The target is a purine nucleoside phosphorylase from an alphaproteobacterium; enzymes of this family use phosphate to split purine nucleosides into a free base and a sugar phosphate. The sequence shown may be only one domain of the protein.

Target sequence: MAEPSGEPPRWTSDALGDVPHGFFGSRGGVSSGAVEGLNCGFGANDDPLAVTENRRRVVEAVLPGAPLVGPYQVHSPTAVLVEQAWPDDARPEADAVVTDRPGILLGILTADCTPVLLADREAGVVAAAHAGWRGAHGGVLESTLAAMERLGARPSRIVAAIGPTIAQPSYEVADDFRTEFTASDDRFFLEGRAGHWQFDLPGYVAARLKAGGIGRIDDLGIDTYVQEERCYSYRRATHRREPTYGRQLSVIGLP

The binder is a nanobody, a single antibody domain of 116 residues that meets its target mainly through three loops, CDR1, CDR2 and CDR3.

Starting binder sequence: QVQLQESGGGLVQPGGSLRLSCAASGDISAFDNMGWYRQSPGKQRELVATIDHDGSIEHVYSVKGRFTISRENAKNAWYLQMNSLKPEDTGVYYCHADHDWSPSSWGQGTQVTVSS

Structure prediction before any mutation:
Amino acid sequence: MAEPSGEPPRWTSDALGDVPHGFFGSRGGVSSGAVEGLNCGFGANDDPLAVTENRRRVVEAVLPGAPLVGPYQVHSPTAVLVEQAWPDDARPEADAVVTDRPGILLGILTADCTPVLLADREAGVVAAAHAGWRGAHGGVLESTLAAMERLGARPSRIVAAIGPTIAQPSYEVADDFRTEFTASDDRFFLEGRAGHWQFDLPGYVAARLKAGGIGRIDDLGIDTYVQEERCYSYRRATHRREPTYGRQLSVIGLP
Amino acid sequence: QVQLQESGGGLVQPGGSLRLSCAASGDISAFDNMGWYRQSPGKQRELVATIDHDGSIEHVYSVKGRFTISRENAKNAWYLQMNSLKPEDTGVYYCHADHDWSPSSWGQGTQVTVSS
């Protein structure tokens, strides 16, 4: 069933049940040019009024009237607890946000990195994590789970959904990148062109979550690189020599 | 906010070389990507080269093979080595770093002039 005019399309995970959430793509916003659509990041130097309106549309679709709370993402393993909204100029440096407070909409921005939305519905705890390769390798998912447990979540009850991200067929990396990993990670690399590999970022993220003992992982299986009509992609924009690229917003909250 | 400062521009003869440096006030391993743009007289600013957080490098077609971007995390800096310079490479070169939630950071620009 189509949503009312002006509501941006989103992906959702049935595994998260009735928890307010969504993985938003590039459609349904007011940005123009190279970031046409629902760009939710200021990193593209988009019109600030367009970014503000795009974010407003996401909030109204998922948890009307809630403050949107996201960290200053720095590709770290850090997760922070959110007790209340913070000013835009005082965002903590972190790559995951966790809350048990109703009426707060947690958000993270991506364009190829892996967005993860997590919930323990019984404990009333939700989280959003930005898992690029460095953050995932450094432990951002483990930190997120630990922060959820501090709020009363139990791993066996946690559901994680993996949203649009660059997939292995699209994620070429060089030999130097692979030296950051060990032999136990070999399964996430497929041979590519000479001196290069295809890295399975969402598979790596899923494996780190499974090792944390969580109850369920729902990987939506959406490759941002190939989804030209519905996703922004840093790698695609760079291959096409575009001057900039937009960012998707993924959100979760408690009513 | 992260502050960026370019250095290394100047006047050079065709076929010469220059090395541009961008110094950042913060930890550059935290950026999504970083790069160099240039603005030639009467033209819009264009991408020259980028290096991202996973080490992937891209150069625009016209400079591929002549320019090399690199980074030094320990010095919070990245560089553009420019070889075999041509008059069409003349312009103001800006370093740039991307952030997701905040506006991108830009340097003030450094002039590169290639003329006999």
């Amino acid at each position: 069933m189509a949503e009312p005019s002006g509501e941006p399309p989103r992906w959702t995970s049935d595994a998260l049940g009735d928890v307010p959430h969504g993985f938003f793509g590039s459609r349904g916003g007011v940005s123009s040019g190279a970031v046409e659509g629902l760009n939710c990041g200021f990193g593209a130097n988009d019109d600030p009024l367009a970014v503000t309106e795009n974010r407003r549309r996401v909030v109204e679709a998922v948890l009307p009237g809630a403050p949107l709370v996201g960290p200053y993402q720095v590709h770290s393993p850090t997760a922070v607890l959110v007790e209340q909204a913070w000013p835009d100029d005082a965002r903590p440096e972190a790559d995951a946000v966790v809350t048990d407070r109703p009426g707060i909409l947690l958000g993270i921005l991506t364009a190829d990195c892996t967005p993860v939305l997590l919930a323990d519905r019984e404990a009333g705890v939700v989280a959003a994590a930005h898992a690029g390769w460095r953050g995932a390798h450094g432990g951002v998912l483990e930190s997120t789970l630990a922060a959820m447990e501090r709020l009363g979540a139990r791993p066996s009850r946690i559901v994680a959904a993996i949203g649009p991200t660059i997939a292995q067929p699209s994620y070429e990396v060089a030999d130097d990148f692979r030296t950051e990993f060990t032999a136990s990670d070999d399964r996430f690399f497929l041979e590519g062109r000479a001196g290069h590999w295809q890295f399975d970022l969402p598979g790596y993220v899923a494996a780190r979550l499974k090792a944390g003992g969580i109850g369920r992982i729902d990987d939506l299986g959406i490759d941002t690189y190939v989804q030209e009509e519905r996703c922004y992609s840093y790698r695609r924009a760079t291959h096409r020599r575009e001057p900039t690229y937009g960012r998707q917003l993924s959100v979760i909250g408690l009513p | 906010q992260v502050q960026l400062q370019e250095s290394g521009g100047g006047l050079v003869q065709p076929g010469g070389s220059l090395r541009l440096s961008c110094a950042a006030s913060g930890d550059i391993s935290a950026f999504d990507n970083m790069g160099w743009y240039r603005q030639s007289p009467g033209k819009q600013r264009e991408l020259v080269a980028t290096i991202d957080h996973d080490g992937s490098i891209e150069h625009v077609y016209s400079v591929k093979g002549r320019f090399t971007i690199s980074r030094e995390n320990a010095k919070n800096a990245w560089y553009l080595q420019m070889n075999s310079l041509k008059p069409e490479d003349t312009g103001v070169y800006y370093c740039h770093a991307d952030h997701d939630w905040s506006p991108s950071s830009w340097g003030q620009g450094t002039q590169v002039t290639v003329s006999s």

Both chains are numbered sequentially as shown, not by an antibody scheme. Everything that follows is computed: the structures are models, and a model's score, not a laboratory measurement, decided whether each variant counted as stronger or weaker.

The site on the target mixes three kinds of surface. There is a nonpolar region with L68, I108, L109 and L249; a set of aromatic residues, among them F42, Y72, Y234 and Y245; and many arginines, including R55, R91, R134, R235, R241 and R247. In the starting model, CDR3 of the binder covers the first region. Its W101 sits among R55, L68, G70, Q73, R91, G107, I108, L109 and L249, and hydrogen-bonds to Q73 and to the backbone of P71. CDR2 faces Y234, R235 and T238, with D54 forming a salt bridge with R235. CDR1 lies near V74, H75 and Y234. Each variant below was built on the running best, which at first was this starting design.

The first variant carried D98H + S102I + P103Q, all in CDR3. D98 had hydrogen-bonded to the target's Y245 and paired with the charge of R247, S102 had shared a backbone-to-backbone hydrogen bond with G43, and P103 had rested against F42. With the three substitutions introduced, the complex with the target was predicted to be much weaker, and the running best stayed as it was. The model could not place the new side chains reliably, so their contacts cannot be read. Putting polar glutamine where nonpolar proline had met the ring of F42 may have contributed.

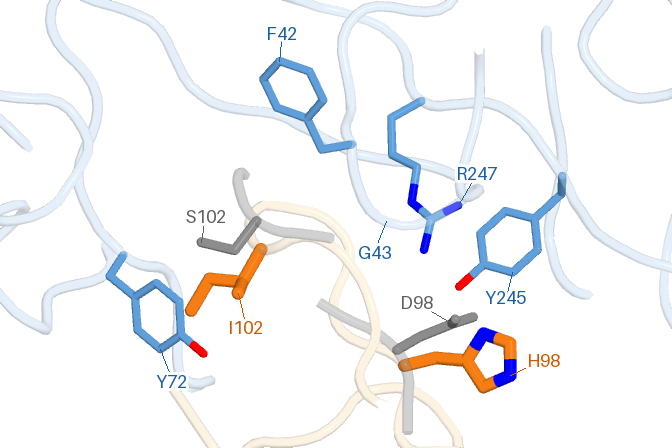
Close-up of D98H and S102I, with the variant laid onto the earlier design's pose; the old side chains are gray, the new ones orange, and target residues F42, G43, Y72, Y245 and R247 blue. Here and below, any dashes link polar atoms that lie close in one sampled model; a bond that most other predictions lack is treated as absent in the text.

The next variant paired D98S with W101T. It altered the acid facing Y245 and R247 again, together with the tryptophan set among the target's leucines and arginines. The pair was predicted to weaken affinity for the target severely, and neither substitution was kept. No dependable placement was available for S98 or T101. Threonine is far smaller than tryptophan and has no aromatic ring, so it probably could not fill the same space.

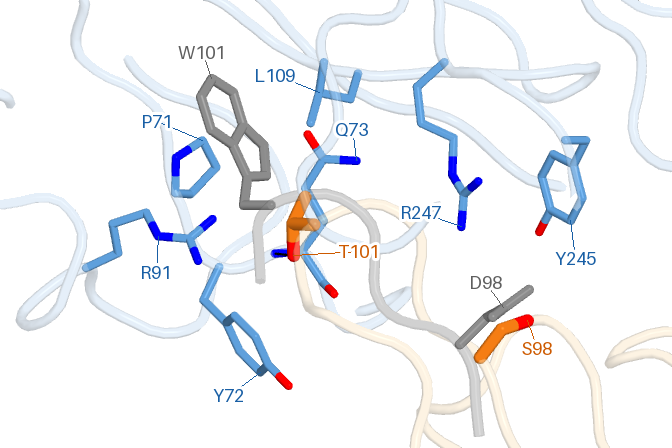
Close-up of W101T and D98S, with target residues P71, Y72, Q73, R91, L109, Y245 and R247.

F31L was a single substitution in CDR1, where F31 had made only marginal contact with the target's H75. Following it, the binder was predicted to bind the target more weakly, so F31 remained. L31 had no steady contact with the target. So slight a change in contacts does not explain the result, though the loss of an aromatic ring is the obvious chemical difference.

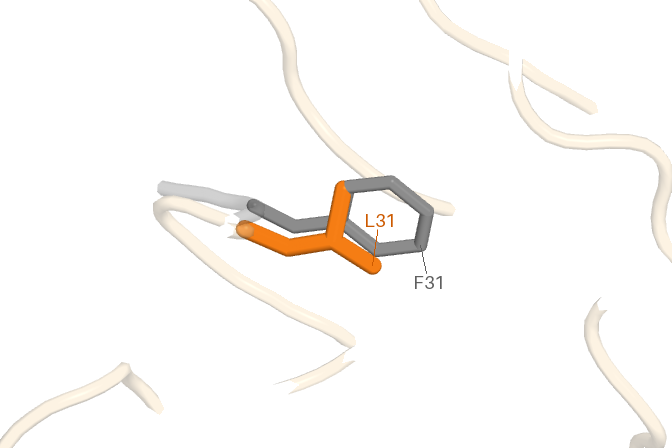
Close-up of F31L; no target residue is close enough to be drawn.

D98N + D100N + W101R changed three CDR3 positions. D100 had been well connected: a backbone-to-backbone hydrogen bond with F42, a hydrogen bond to Q73, contact with L109 and a salt bridge with R247. D98 and W101 still had the contacts already described. With these substitutions in place, the complex was predicted to be much weaker, and the running best was unchanged. The new side chains again had no trustworthy placement. One likely problem is that R101 brings a positive charge to a place already lined by R55 and R91.

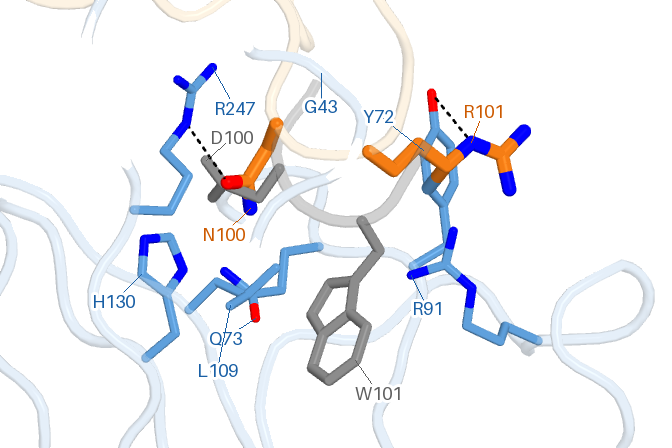
Close-up of W101R and D100N, with target residues G43, Y72, Q73, R91, L109, H130 and R247.

E58A + S102G + S104K reached across two loops. In CDR2, E58 had lain against T238; in CDR3, S102 had its backbone bond to G43, and S104 hydrogen-bonded to the backbone of the same glycine. The combination was predicted to weaken affinity for the target, and it was set aside. A58 lost steady contact, G102 only grazed F42 and Y72, and K104 only grazed N45. Elsewhere, the salt bridges from D54 to R235 and from D98 to R247 disappeared. The loss of so many polar contacts is a plausible reason, but it cannot be assigned to one substitution.

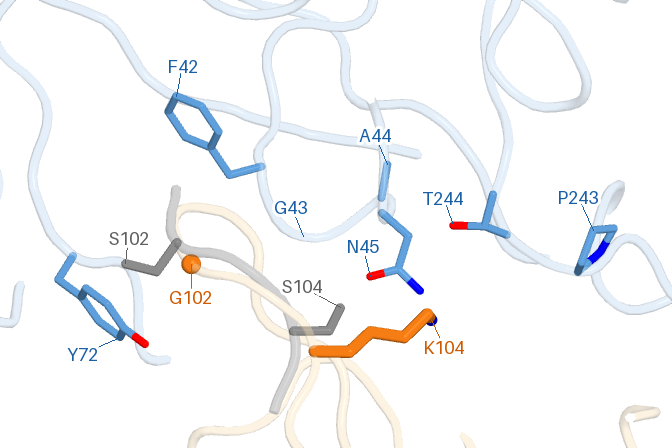
Close-up of S102G and S104K, with target residues F42, G43, A44, N45, Y72, P243 and T244.

A30V + D98E + S102A made smaller changes. A30 had touched V74, while D98 and S102 still held Y245, R247 and G43. Following these substitutions, the binder was predicted to bind the target more weakly, and the running best stood. V30 kept V74 and added Y72, and E98 kept the salt bridge with R247, but the hydrogen bond to Y245 was gone, as was the bond between position 102 and G43. The added nonpolar contact probably did not make up for the lost polar ones.

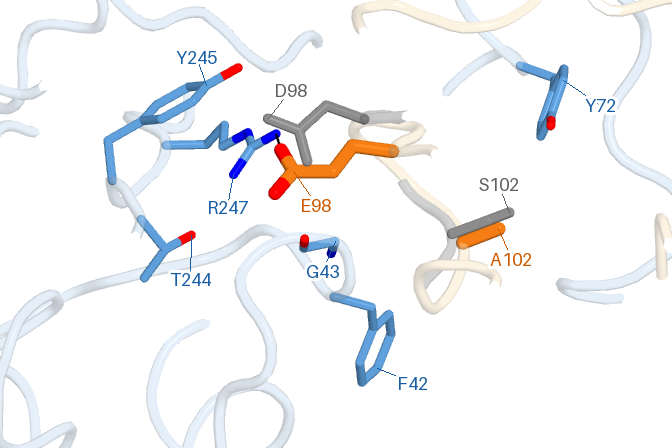
Close-up of D98E and S102A, with target residues F42, G43, Y72, T244, Y245 and R247.

D52F tested one CDR2 position, where the aspartate had lain against Y234. With phenylalanine introduced, the complex was predicted to be weaker, and D52 was retained. The position of F52 was uncertain. Phenylalanine is much bulkier than aspartate, and there may be too little room for it beside Y234.

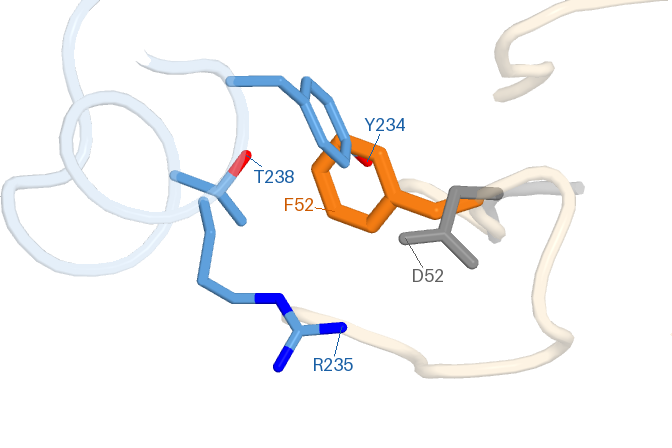
Close-up of D52F, with the variant laid onto the earlier design's pose and target residues Y234, R235 and T238 drawn.

D100E kept the negative charge but lengthened the side chain that had reached Q73, L109 and R247. This substitution was predicted to weaken affinity for the target, so D100 stayed. E100 could not be placed with confidence. Since the charge was the same, the extra length is the likelier difficulty.

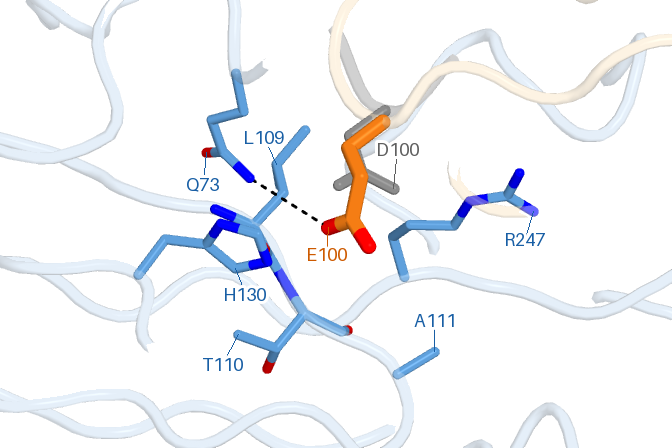
Close-up of D100E, with target residues Q73, L109, T110, A111, H130 and R247.

S56I + S102R joined a CDR2 change to a CDR3 change. S56 had hydrogen-bonded to the target's R235, and S102 to G43 through its backbone. Following the pair, the binder was predicted to bind the target far more weakly, and neither was carried forward. Neither new residue had a reliable placement. The side chain of isoleucine cannot hydrogen-bond to R235 as serine's can, which may account for part of the loss.

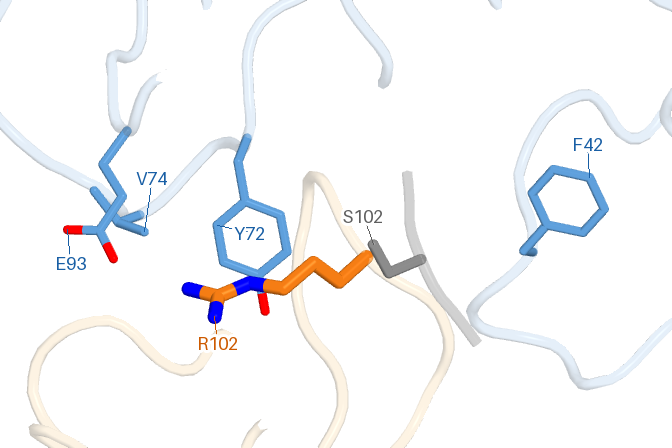
Close-up of S102R, with the variant laid onto the earlier design's pose and target residues F42, Y72, V74 and E93 drawn.

D100A + S102V returned to two familiar CDR3 positions, replacing the acid near Q73 and R247 and the serine bonded to G43. With both introduced, the complex was predicted to be tighter, and the pair became part of the running best. A100 gave up the hydrogen bond to Q73 and the salt bridge, yet kept its backbone bond with F42 and its contact with L109. V102 kept the backbone bond to G43 and now touched Y72, while the binder's D32 formed a salt bridge with R247. The new nonpolar contact with Y72 may have helped, although the two substitutions were not tested apart.

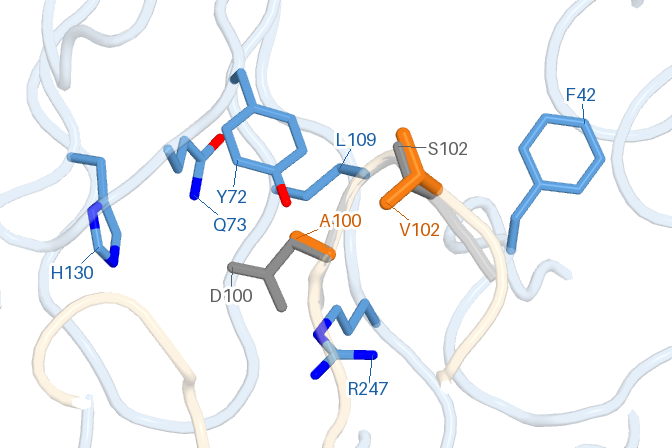
Close-up of D100A and S102V, with target residues F42, Y72, Q73, L109, H130 and R247.

A30Y + E58V + W101D was built on that design. A30 touched V74, E58 lay against T238, and W101 occupied its place among the leucines and arginines. The combination was predicted to weaken affinity for the target, and the running best was kept. Y30 and V58 held their old contacts. D101 formed salt bridges with R55 and R91 but sat near the like charge of D88 and lost most of the tryptophan's nonpolar contacts. Those salt bridges probably did not replace the broad contact of the aromatic ring.

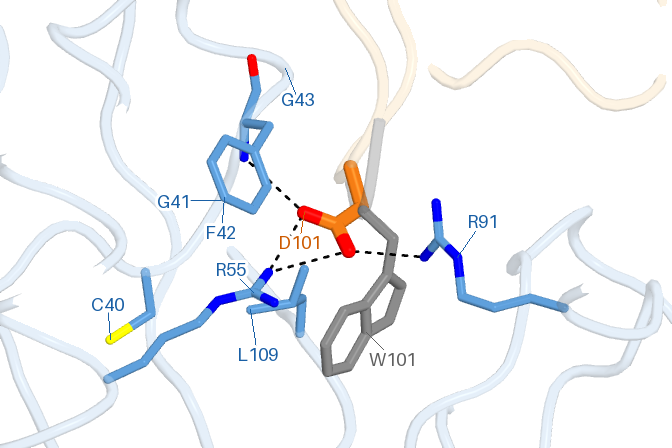
Close-up of W101D, with target residues C40, G41, F42, G43, R55, R91 and L109.

S29N was a single change at the edge of CDR1, where S29 had only brushed V74. Following it, the binder was predicted to bind the target more strongly, and N29 joined the running best. N29 hydrogen-bonded to R134 and lay against it. Asparagine is larger than serine and still polar, which probably lets it engage the arginine.

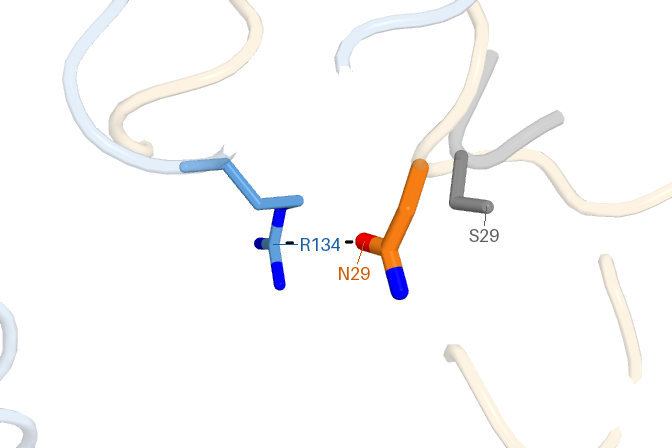
Close-up of S29N, with target residue R134.

D52A + H59Y + S104T combined two CDR2 changes with one in CDR3. D52 lay against Y234, H59 was only marginally near R241, and S104 hydrogen-bonded to the backbone of G43. With all three introduced, the complex was predicted to be tighter, and all three were carried forward. A52 still touched Y234, T104 kept the bond to G43, and Y59 gained a hydrogen bond to R241 through its backbone. D98, itself unchanged, lost its hydrogen bond to Y245 and its salt bridge with R247. The contacts do not clearly explain the gain or show which substitution mattered.

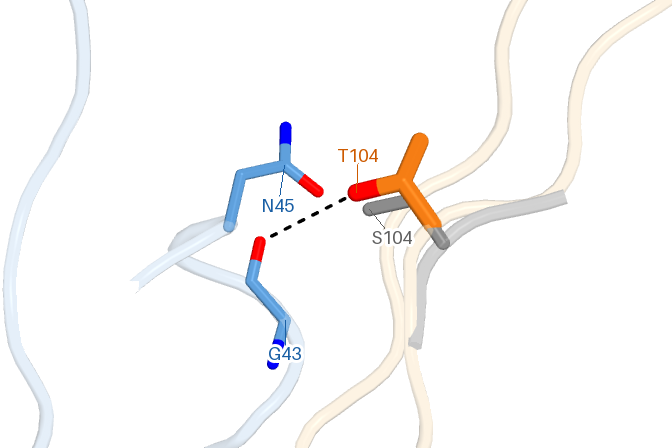
Close-up of S104T, with target residues G43 and N45.

N29H + E58T + D98M started from this improved design. N29 held R134, E58 touched T238 and formed a salt bridge with R241, and D98 made only slight contact with G43, Y245 and R247. Together the substitutions were predicted to leave affinity for the target about as it was, so the running best was not replaced. H29 kept the contacts with R134, T58 kept T238 but lost the salt bridge, and M98 lay against Y245. The new contact at Y245 may have offset the lost charge pair.

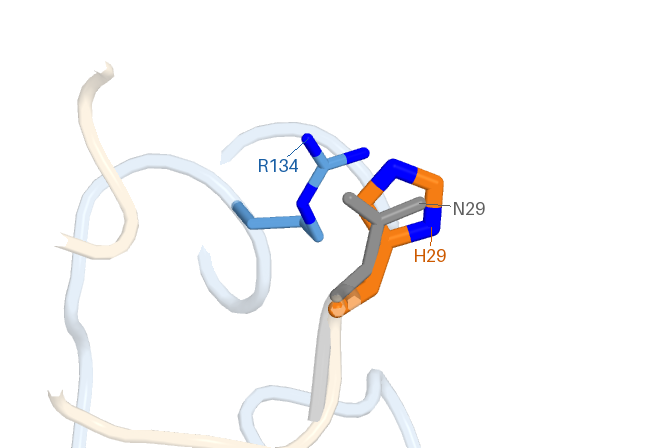
Close-up of N29H, with target residue R134.

S56R + V102F + P103R altered the serine bonded to R235, the valine against Y72 and the proline against F42. Following these substitutions, the binder was predicted to bind the target far more weakly, and the running best was left intact. None of the new side chains had a dependable placement. R56 would bring a positive charge towards R235, and repulsion between them is one plausible cause.

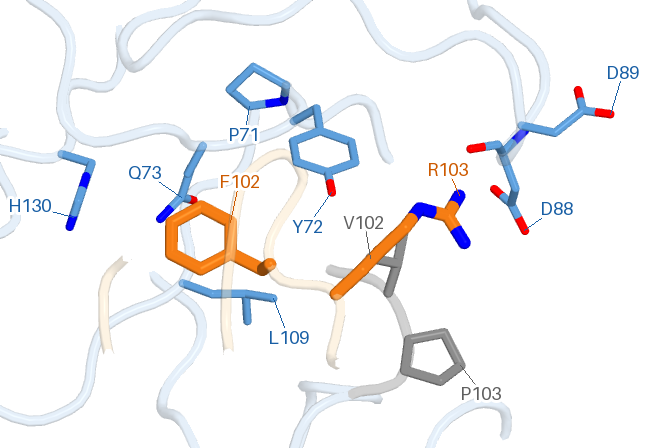
Close-up of V102F and P103R, with the variant laid onto the earlier design's pose and target residues P71, Y72, Q73, D88, D89, L109 and H130 drawn.

The best design overall therefore carries S29N + D52A + H59Y + D100A + S102V + S104T, and its predicted binding is much stronger than that of the starting design.

Final binder sequence: QVQLQESGGGLVQPGGSLRLSCAASGDINAFDNMGWYRQSPGKQRELVATIAHDGSIEYVYSVKGRFTISRENAKNAWYLQMNSLKPEDTGVYYCHADHAWVPTSWGQGTQVTVSS

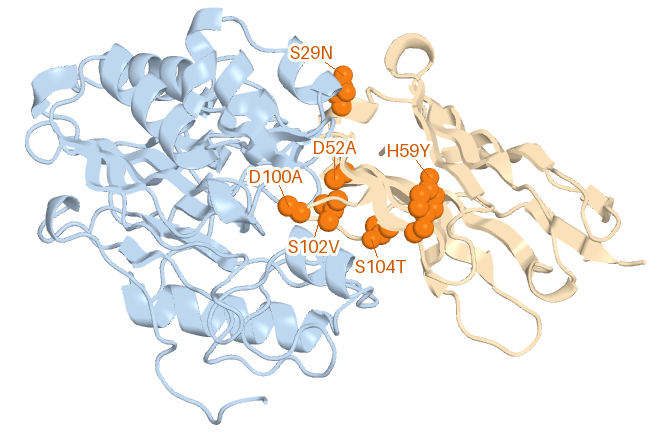
The whole final complex, with the target pale blue, the binder pale orange and the side chains that differ from the start shown as orange spheres.

The predictions favor a binder that fills the target's nonpolar region with a large aromatic side chain at position 101. Threonine, arginine and aspartate there all accompanied weaker predicted binding, though always alongside other changes. Around W101, the predictions favor compact residues: alanine at 100, where glutamate alone was worse, and valine at 102, near Y72. P103, against F42, is best left alone, since both variants that replaced it fared much worse in combination. At 104, a small hydroxyl side chain, serine or threonine, keeps the bond to G43.

In CDR2, the predictions favor a small residue at 52 beside Y234 and serine at 56 for R235. D54, never varied, pairs with that same arginine. E58 can pair with R241, but its value is unsettled, because threonine appeared in a variant that fared about equally well. In CDR1, a polar side chain at 29 that reaches R134 is favored, and F31 is worth keeping even though its contacts do not show why. An acid at 98 seems less important than its early contacts suggested: the design improved even as those contacts were lost.

What to avoid, on these predictions, is bulk at 52, a longer acid at 100, and added positive charge near the target's many arginines.